Antibody Fv design against a DUF1413 domain-containing protein

The target is a DUF1413 domain-containing protein from a Hyphomicrobiales bacterium, or possibly one domain of it: MDQNETEKLRKAIAQRPEGQFHLSDLYGEEWDQICIGDKVKLGNAFQKAVASNEFENVEDTGEKHDGGRVYVKGGQD

The starting binder is an antibody Fv: VH: DVQLKQSGSSLVQPSQSLSVTCTVSGFPLTSYRIHWVRQSPGKGLEWLGVILSKGIPIYNAAFISRLSITKDNSKSQVFFKMNSLQARDTAIYYCARTEIINDQVTGMEYWGQGTSVTVSS VL: DIQVTQTPSSLSASLGGKVTITCKTSQDAYNYLAWYQHKPGKGPRLLIHYTSTLQPGIPSRFSGSGSGRDYSFSISNLEPEDIATYYCLQGLTPWTFGGGTKLEIK

The predicted pose of the binder on its target:
Amino acid sequence: MDQNETEKLRKAIAQRPEGQFHLSDLYGEEWDQICIGDKVKLGNAFQKAVASNEFENVEDTGEKHDGGRVYVKGGQD
Amino acid sequence: DVQLKQSGSSLVQPSQSLSVTCTVSGFPLTSYRIHWVRQSPGKGLEWLGVILSKGIPIYNAAFISRLSITKDNSKSQVFFKMNSLQARDTAIYYCARTEIINDQVTGMEYWGQGTSVTVSS
Amino acid sequence: DIQVTQTPSSLSASLGGKVTITCKTSQDAYNYLAWYQHKPGKGPRLLIHYTSTLQPGIPSRFSGSGSGRDYSFSISNLEPEDIATYYCLQGLTPWTFGGGTKLEIK
């Protein structure tokens, strides 16, 4: 995932309340315009980026439901 | 070897706070998750919360207003603090470890020895 | 939060028999359902996670099944060491234990 995409996602995460979310929530209505193969690539890239600590206040819950992997945004420090 | 060793007080007066430290060995806190569970007489097991590997806590909604879970990765310690204890909070408190294997969270396979807490009336 | 209803609250059964315990969740748990054994004076023991995955060292006479909102746990060929309280745990965060089932052997 390139730096431009990473920075877009950081801005989207910053606008969200704390709590659980799916990657699709960061894209909003654009998500439905993305083909299944690209959704899978985005999902894998985001999971790796979260694991690499590219998103400081975000963790992978290790759960999948409602069509995708669930992440959590913590409270602000 | 994986170990979770608990400390903290065993007798608490009403409205006071409980603090329990879970000191872990055999694994880094940066790669694992620590849950807190209590067993009360007559009520059985209750899940209280978890601290995730990056330090984000998630709490049972019934306890969120009086519970704090934090950690110090360099000391291999997880800190459980619960405020405003009452008689109904008399229980054995446990810490327990989980991880993610093959994209699936494991169950609580490793447990601390428990901390027996009595809230005097 | 997901509510969990575990039935029955108590059971009495004969040695060598079979018992079945059920857990119903208020929402689809997506097979994130575990089973624990708890004996007085000891910490809880994980038996099964992800509905049916038996933990290492747990005898195959313990089994789990289910999907959606409906999950079951069985012990066959009951032995005296099986006297315990059994709990299901739904594993969509925040996690929720069932109310427990106290097993006695007559």

The site centers on a stretch of strand and loop from target Asn57 to Gly74, together with Gln20 and the helical residues Gln47 and Val50. The heavy chain gathers around Glu59 and Thr61, and the light chain covers Glu63 to Asp66. Binder residues carry H: for heavy or L: for light, target residues have no prefix, and numbering is sequential along each chain.

Each mutant is built on and compared with the best design so far, called the template. All structures and outcomes are computed, and only experiments could confirm them.

The first mutant, L:L92I in CDR-L3, is favored by the calculation and becomes the template. The leucine lies against Glu63 and His65, whereas the isoleucine keeps only His65. Nearby, L:Tyr30 gains a hydrogen bond to the Asp66 backbone, while H:Ile56 leaves Glu59. Branching closer to the backbone may help the light-chain loops settle against the target.

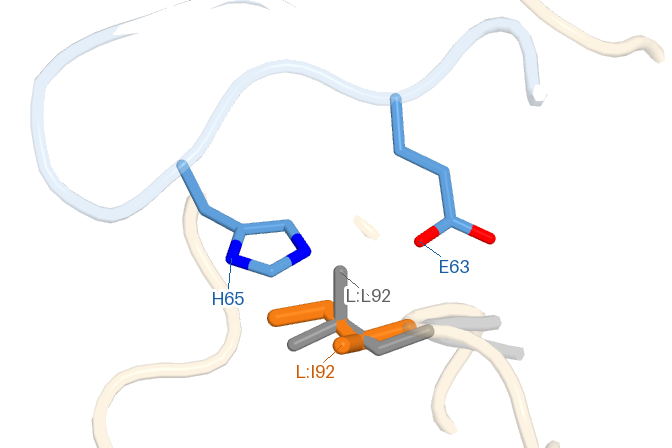
L:L92I is shown with Glu63 and His65, the old side chain in gray, the new one in orange and target residues in blue. Throughout, dashed lines are the polar contacts of just the one model drawn; a bond that most other predictions lack is treated as absent in the text.

Pairing H:S53Q with H:K54N in CDR-H2 is strongly disfavored. In the template, both positions hydrogen-bond to Glu59 through their backbones, and the lysine also bonds to Asn53 and the backbones of Val50 and Val58. The mutant has no reliable predicted placement. Asparagine lacks the reach and charge of lysine, which may matter, but either edit could be responsible.

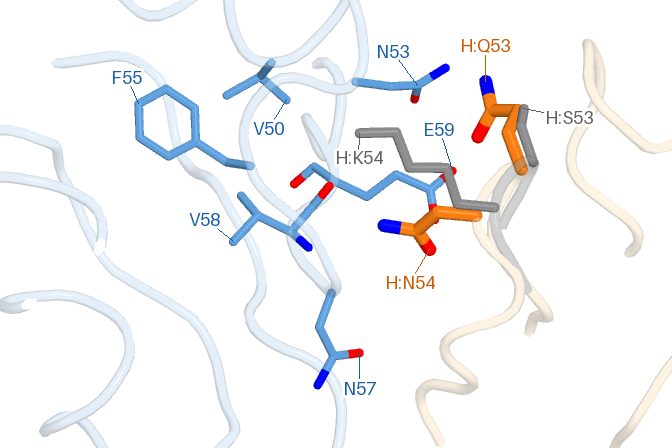
H:S53Q and H:K54N are laid onto the template's pose near Val50, Asn53, Val58 and Glu59.

L:Y32F with L:G91Y also comes out strongly disfavored. L:Tyr32, in CDR-L1, rests on Glu63 and hydrogen-bonds to the Lys64 backbone, while phenylalanine, lacking the hydroxyl, only grazes Lys64. L:91 hardly meets Glu63 with either residue. The binder shifts, and the losses include the bond from H:Asp103 to Gln47. The missing hydroxyl is a plausible cause, though the added bulk at L:91 may contribute.

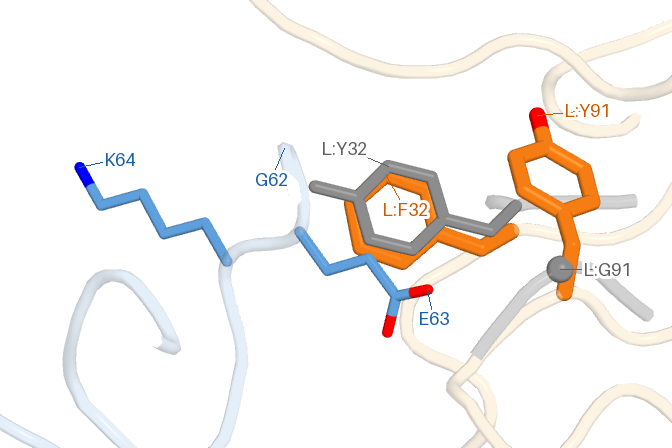
L:Y32F and L:G91Y appear with Gly62, Glu63 and Lys64.

The CDR-L3 edit L:P94Q is disfavored. Proline just brushes Gln20, and glutamine finds no lasting contact. The neighboring L:Thr93 loses its backbone bond to Gln20, and contacts with Val72 and the Asp66 backbone also go. The rigid proline probably serves to hold the loop in shape.

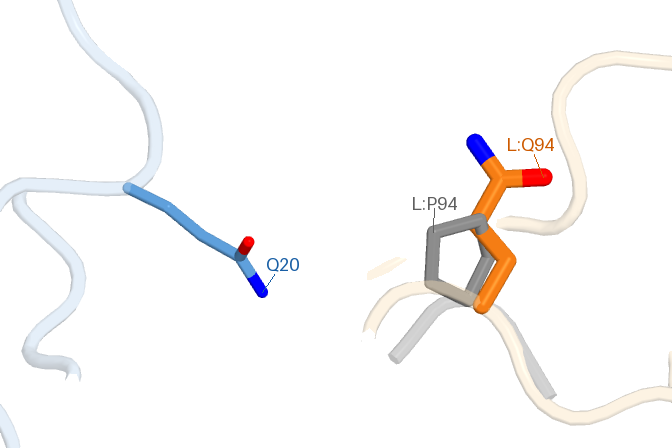
L:P94Q is shown beside Gln20.

Combining H:R33H with L:T93L is about neutral, so the template stays. In CDR-H1, arginine hydrogen-bonds to the backbones of Asp60 and Thr61, but histidine reaches only Thr61. At L:93, leucine gives up the threonine side chain's bond to Glu63, keeps the backbone bonds to Gln20 and Glu63, and settles against Thr61 and Glu63. A loss at one position may be canceling a gain at the other.

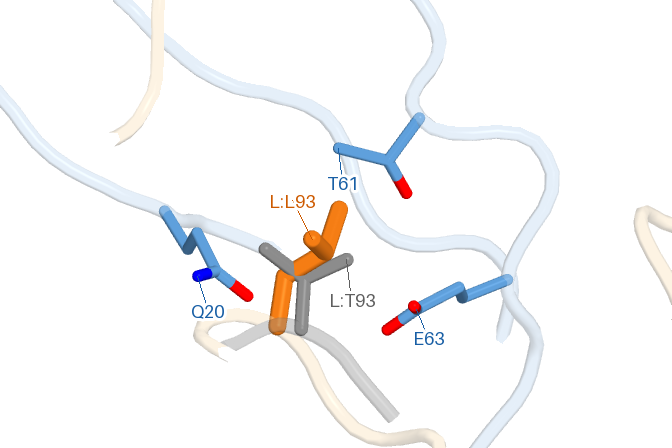
L:T93L is drawn with Gln20, Thr61 and Glu63.

L:T93R alone is heavily disfavored by the calculation. Threonine bonds to Gln20 and Glu63, but the mutant yields no dependable model of the complex. Although a positive charge might seem to suit Glu63, arginine may be too long to fit where the loop's backbone approaches the target so closely.

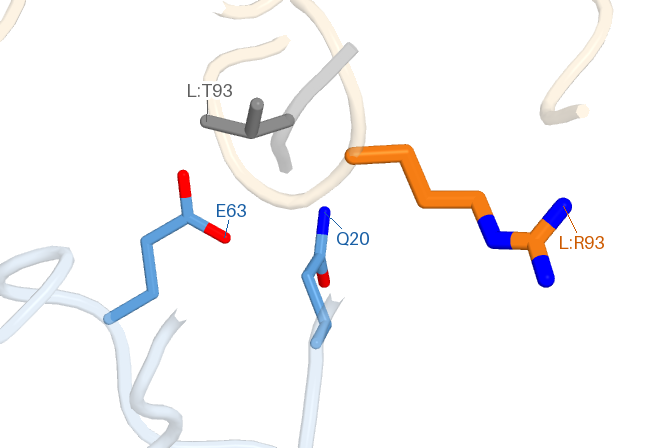
L:T93R is overlaid on the template's pose beside Gln20 and Glu63.

With H:G55P in CDR-H2, the calculation shows no real preference, and the edit is not kept. Glycine's marginal contact with Glu59 disappears, while H:Arg33 gains a salt bridge to that residue. The loop appears to tolerate proline, and the new ion pair brings no evident net benefit.

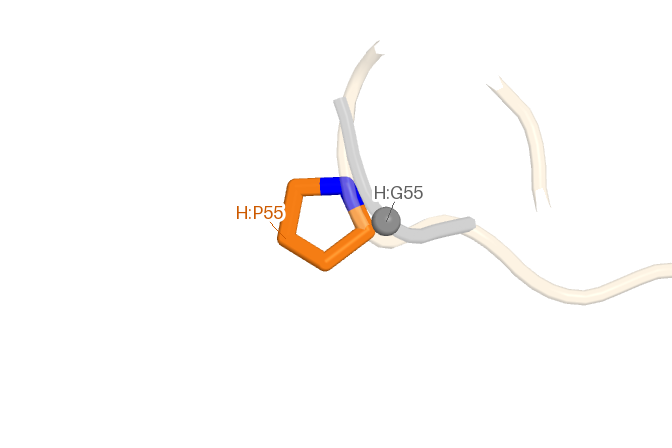
H:G55P is shown with no target residue close enough to draw.

H:N102E together with L:T93L is favored, and both edits join L:L92I in the template. Leucine again adds packing against Thr61 and Glu63 while preserving the backbone bonds. H:102, in CDR-H3, has no stable target contact before or after, but its neighbor H:Asp103 trades a backbone bond to Arg69 for a salt bridge. The gain could come from the packing, an indirect effect on CDR-H3, or both.

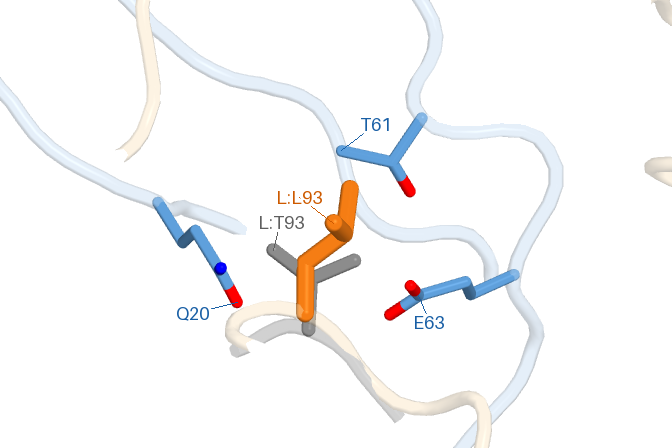
L:T93L appears among Gln20, Thr61 and Glu63.

On this template, H:D103G is disfavored. Aspartate hydrogen-bonds to Gln47 and pairs with Arg69, while glycine offers only a backbone bond to Arg69. The carboxylate sits near the like charge of Asp60, but its attractive interactions seem to outweigh that repulsion.

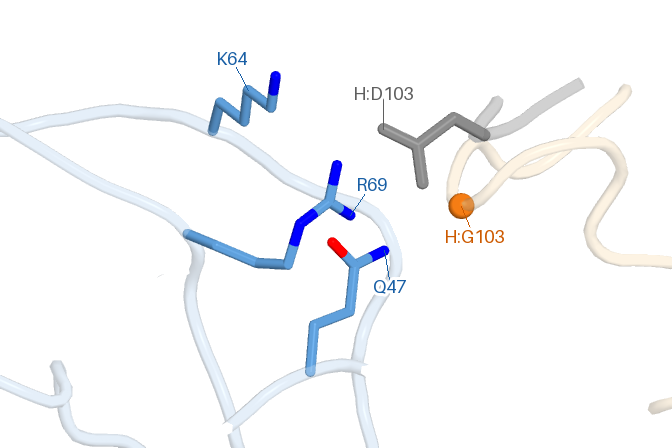
H:D103G is shown with Gln47, Lys64 and Arg69.

One position along, H:Q104L is disfavored by a wide margin. The glutamine has no persistent contact with the target, yet the mutant cannot be placed with confidence. The contacts do not explain this, though a hydrophobic side chain might alter the conformation of CDR-H3.

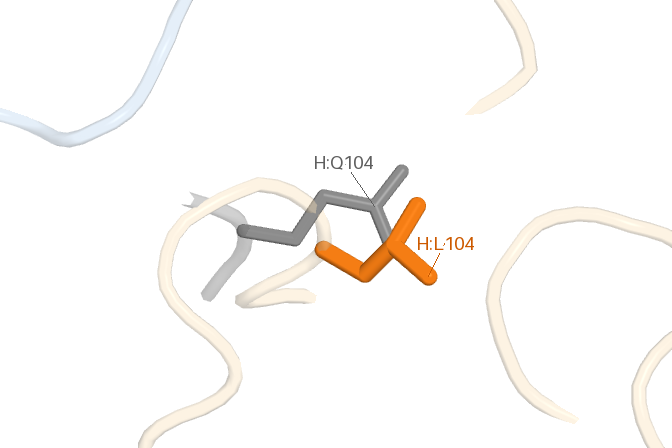
H:Q104L is laid onto the template's pose, with no target residue near enough to draw.

The mutant carrying H:S53Q and H:D103G is disfavored. Glutamine keeps the backbone bond to Glu59 but loses the one made by the serine hydroxyl. Glycine gives up Gln47 and Arg69 and merely skims Gly62. Since H:D103G is disfavored alone, the cost of the glutamine remains uncertain.

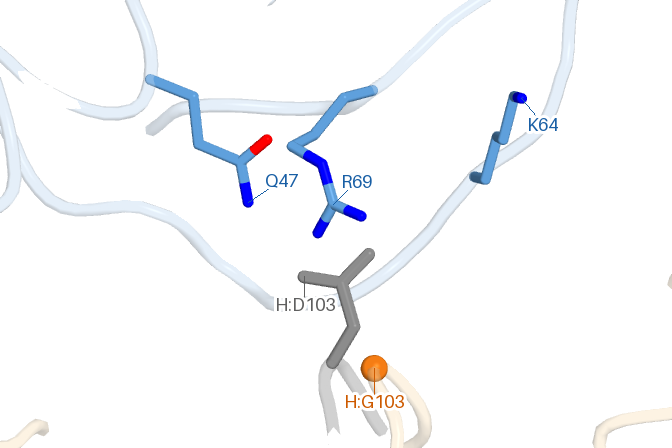
H:D103G is drawn beside Gln47, Lys64 and Arg69.

H:S53T plus L:Y32H is strongly disfavored by the calculation. Threonine retains a hydroxyl and reproduces serine's bonds to Glu59. Histidine loses tyrosine's contact with Glu63 and its bond to the Lys64 backbone, and CDR-H3 loses contacts with Gln47 and Gly62. This suggests that the shorter ring at L:32 is the problem, although neither edit is tested alone.

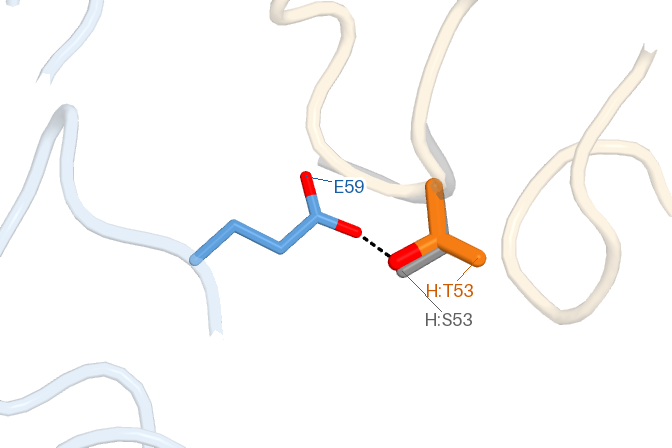
H:S53T is shown next to Glu59.

H:R33F with L:G91Y comes out about level with the template and is not carried forward. Phenylalanine cannot make arginine's bonds to the Asp60 and Thr61 backbones, but it still leans on Thr61. H:Gly55 and H:Ile56 gain backbone bonds to Glu59, which may compensate. L:Tyr91 has only the faint contact with Glu63 that glycine has.

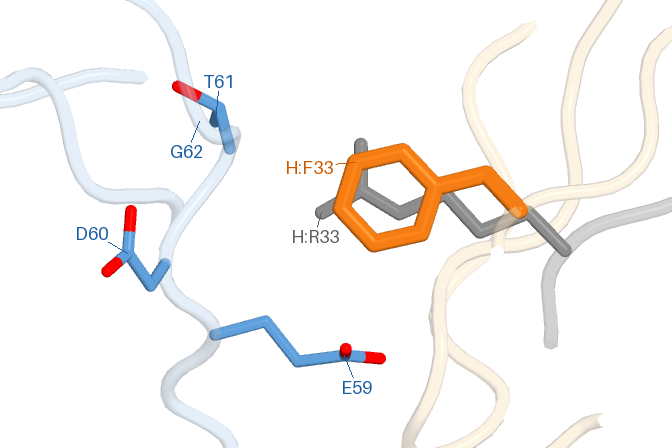
H:R33F appears with Glu59, Asp60, Thr61 and Gly62.

H:R33H combined with the reversion L:I92L is heavily disfavored. Histidine keeps a bond to the Thr61 backbone but loses both the Asp60 bond and the packing against Thr61, and H:Lys54 lets go of Val58. Either residue at L:92 contacts His65. The visible losses lie in the heavy chain, though undoing a favored edit may add to them.

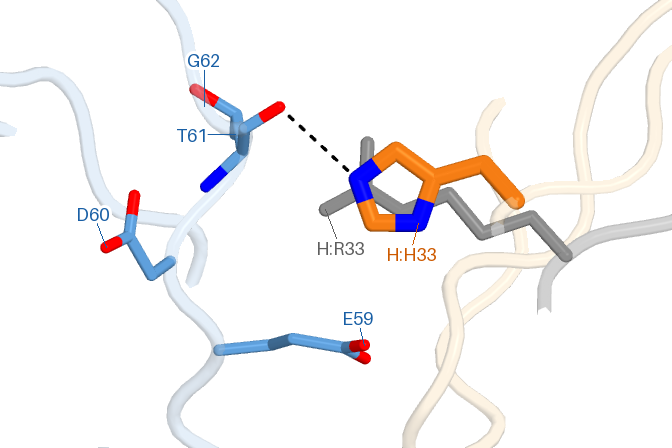
H:R33H is drawn with Glu59, Asp60, Thr61 and Gly62.

Taken alone, L:G91Y is disfavored. The large ring engages Glu63 no more than glycine does, and H:Val105 loses its contact with Gly62. Bulk here may disturb CDR-H3 while offering the target nothing in return.

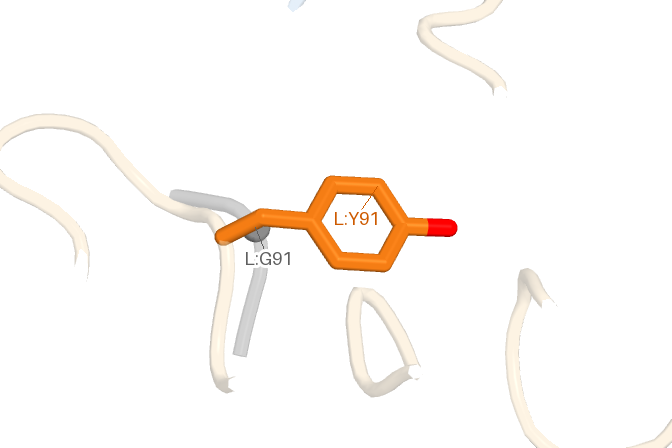
L:G91Y is shown with no target residue within drawing distance.

H:R33H by itself is strongly disfavored. The Asp60 bond and Thr61 packing are lost again, and H:Lys54 exchanges Val58 for Ala51. This edit therefore needs no help from L:I92L to cause a large drop, and its neutral pairing with L:T93L may reflect compensation by the leucine. Because the phenylalanine mutant holds level without arginine's bonds, packing against Thr61 may be the more important thing histidine lacks.

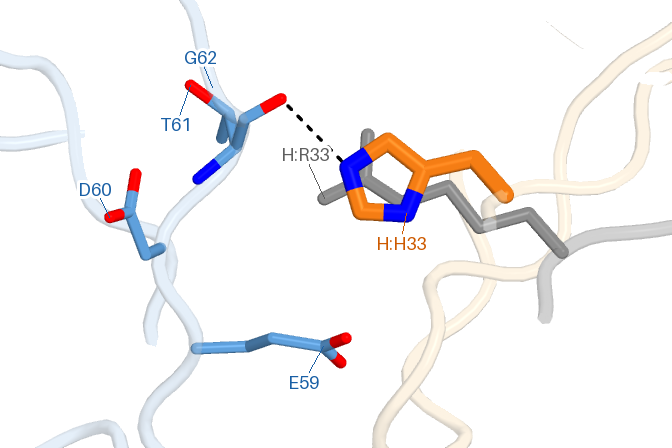
H:R33H is shown alongside Glu59, Asp60, Thr61 and Gly62.

The best design overall carries L:L92I, L:T93L and H:N102E, and the calculation strongly favors it over the start: VH: DVQLKQSGSSLVQPSQSLSVTCTVSGFPLTSYRIHWVRQSPGKGLEWLGVILSKGIPIYNAAFISRLSITKDNSKSQVFFKMNSLQARDTAIYYCARTEIIEDQVTGMEYWGQGTSVTVSS VL: DIQVTQTPSSLSASLGGKVTITCKTSQDAYNYLAWYQHKPGKGPRLLIHYTSTLQPGIPSRFSGSGSGRDYSFSISNLEPEDIATYYCLQGILPWTFGGGTKLEIK

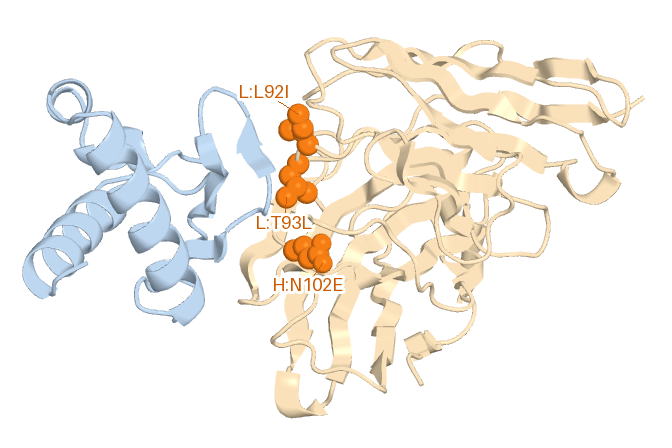
The final complex has the target in pale blue, the binder in pale orange and the side chains that differ from the start as orange spheres.

The predictions favor a binder that hydrogen-bonds to this target's exposed backbone and packs closely around Thr61, Glu63 and His65. On the heavy chain, that means a small hydroxyl side chain at H:53 for Glu59, a long lysine at H:54 reaching Val50 and Val58, and aspartate at H:103 for Gln47 and Arg69. Isoleucines at H:56 and H:58 cover Val72. Arginine suits H:33, with phenylalanine a possible alternative seen only alongside another edit.

On the light chain, they favor tyrosines at L:30 and L:32 for the stretch from Glu63 to Asp66, isoleucine at L:92 against His65, and leucine at L:93 in combination with H:Glu102. They argue against histidine at H:33, arginine at L:93, glycine at H:103 and, on the evidence of paired edits, replacing L:Tyr32. They also favor keeping L:Gly91, L:Pro94 and H:Gln104, where edits reduce predicted binding even though these residues make little or no contact with the target.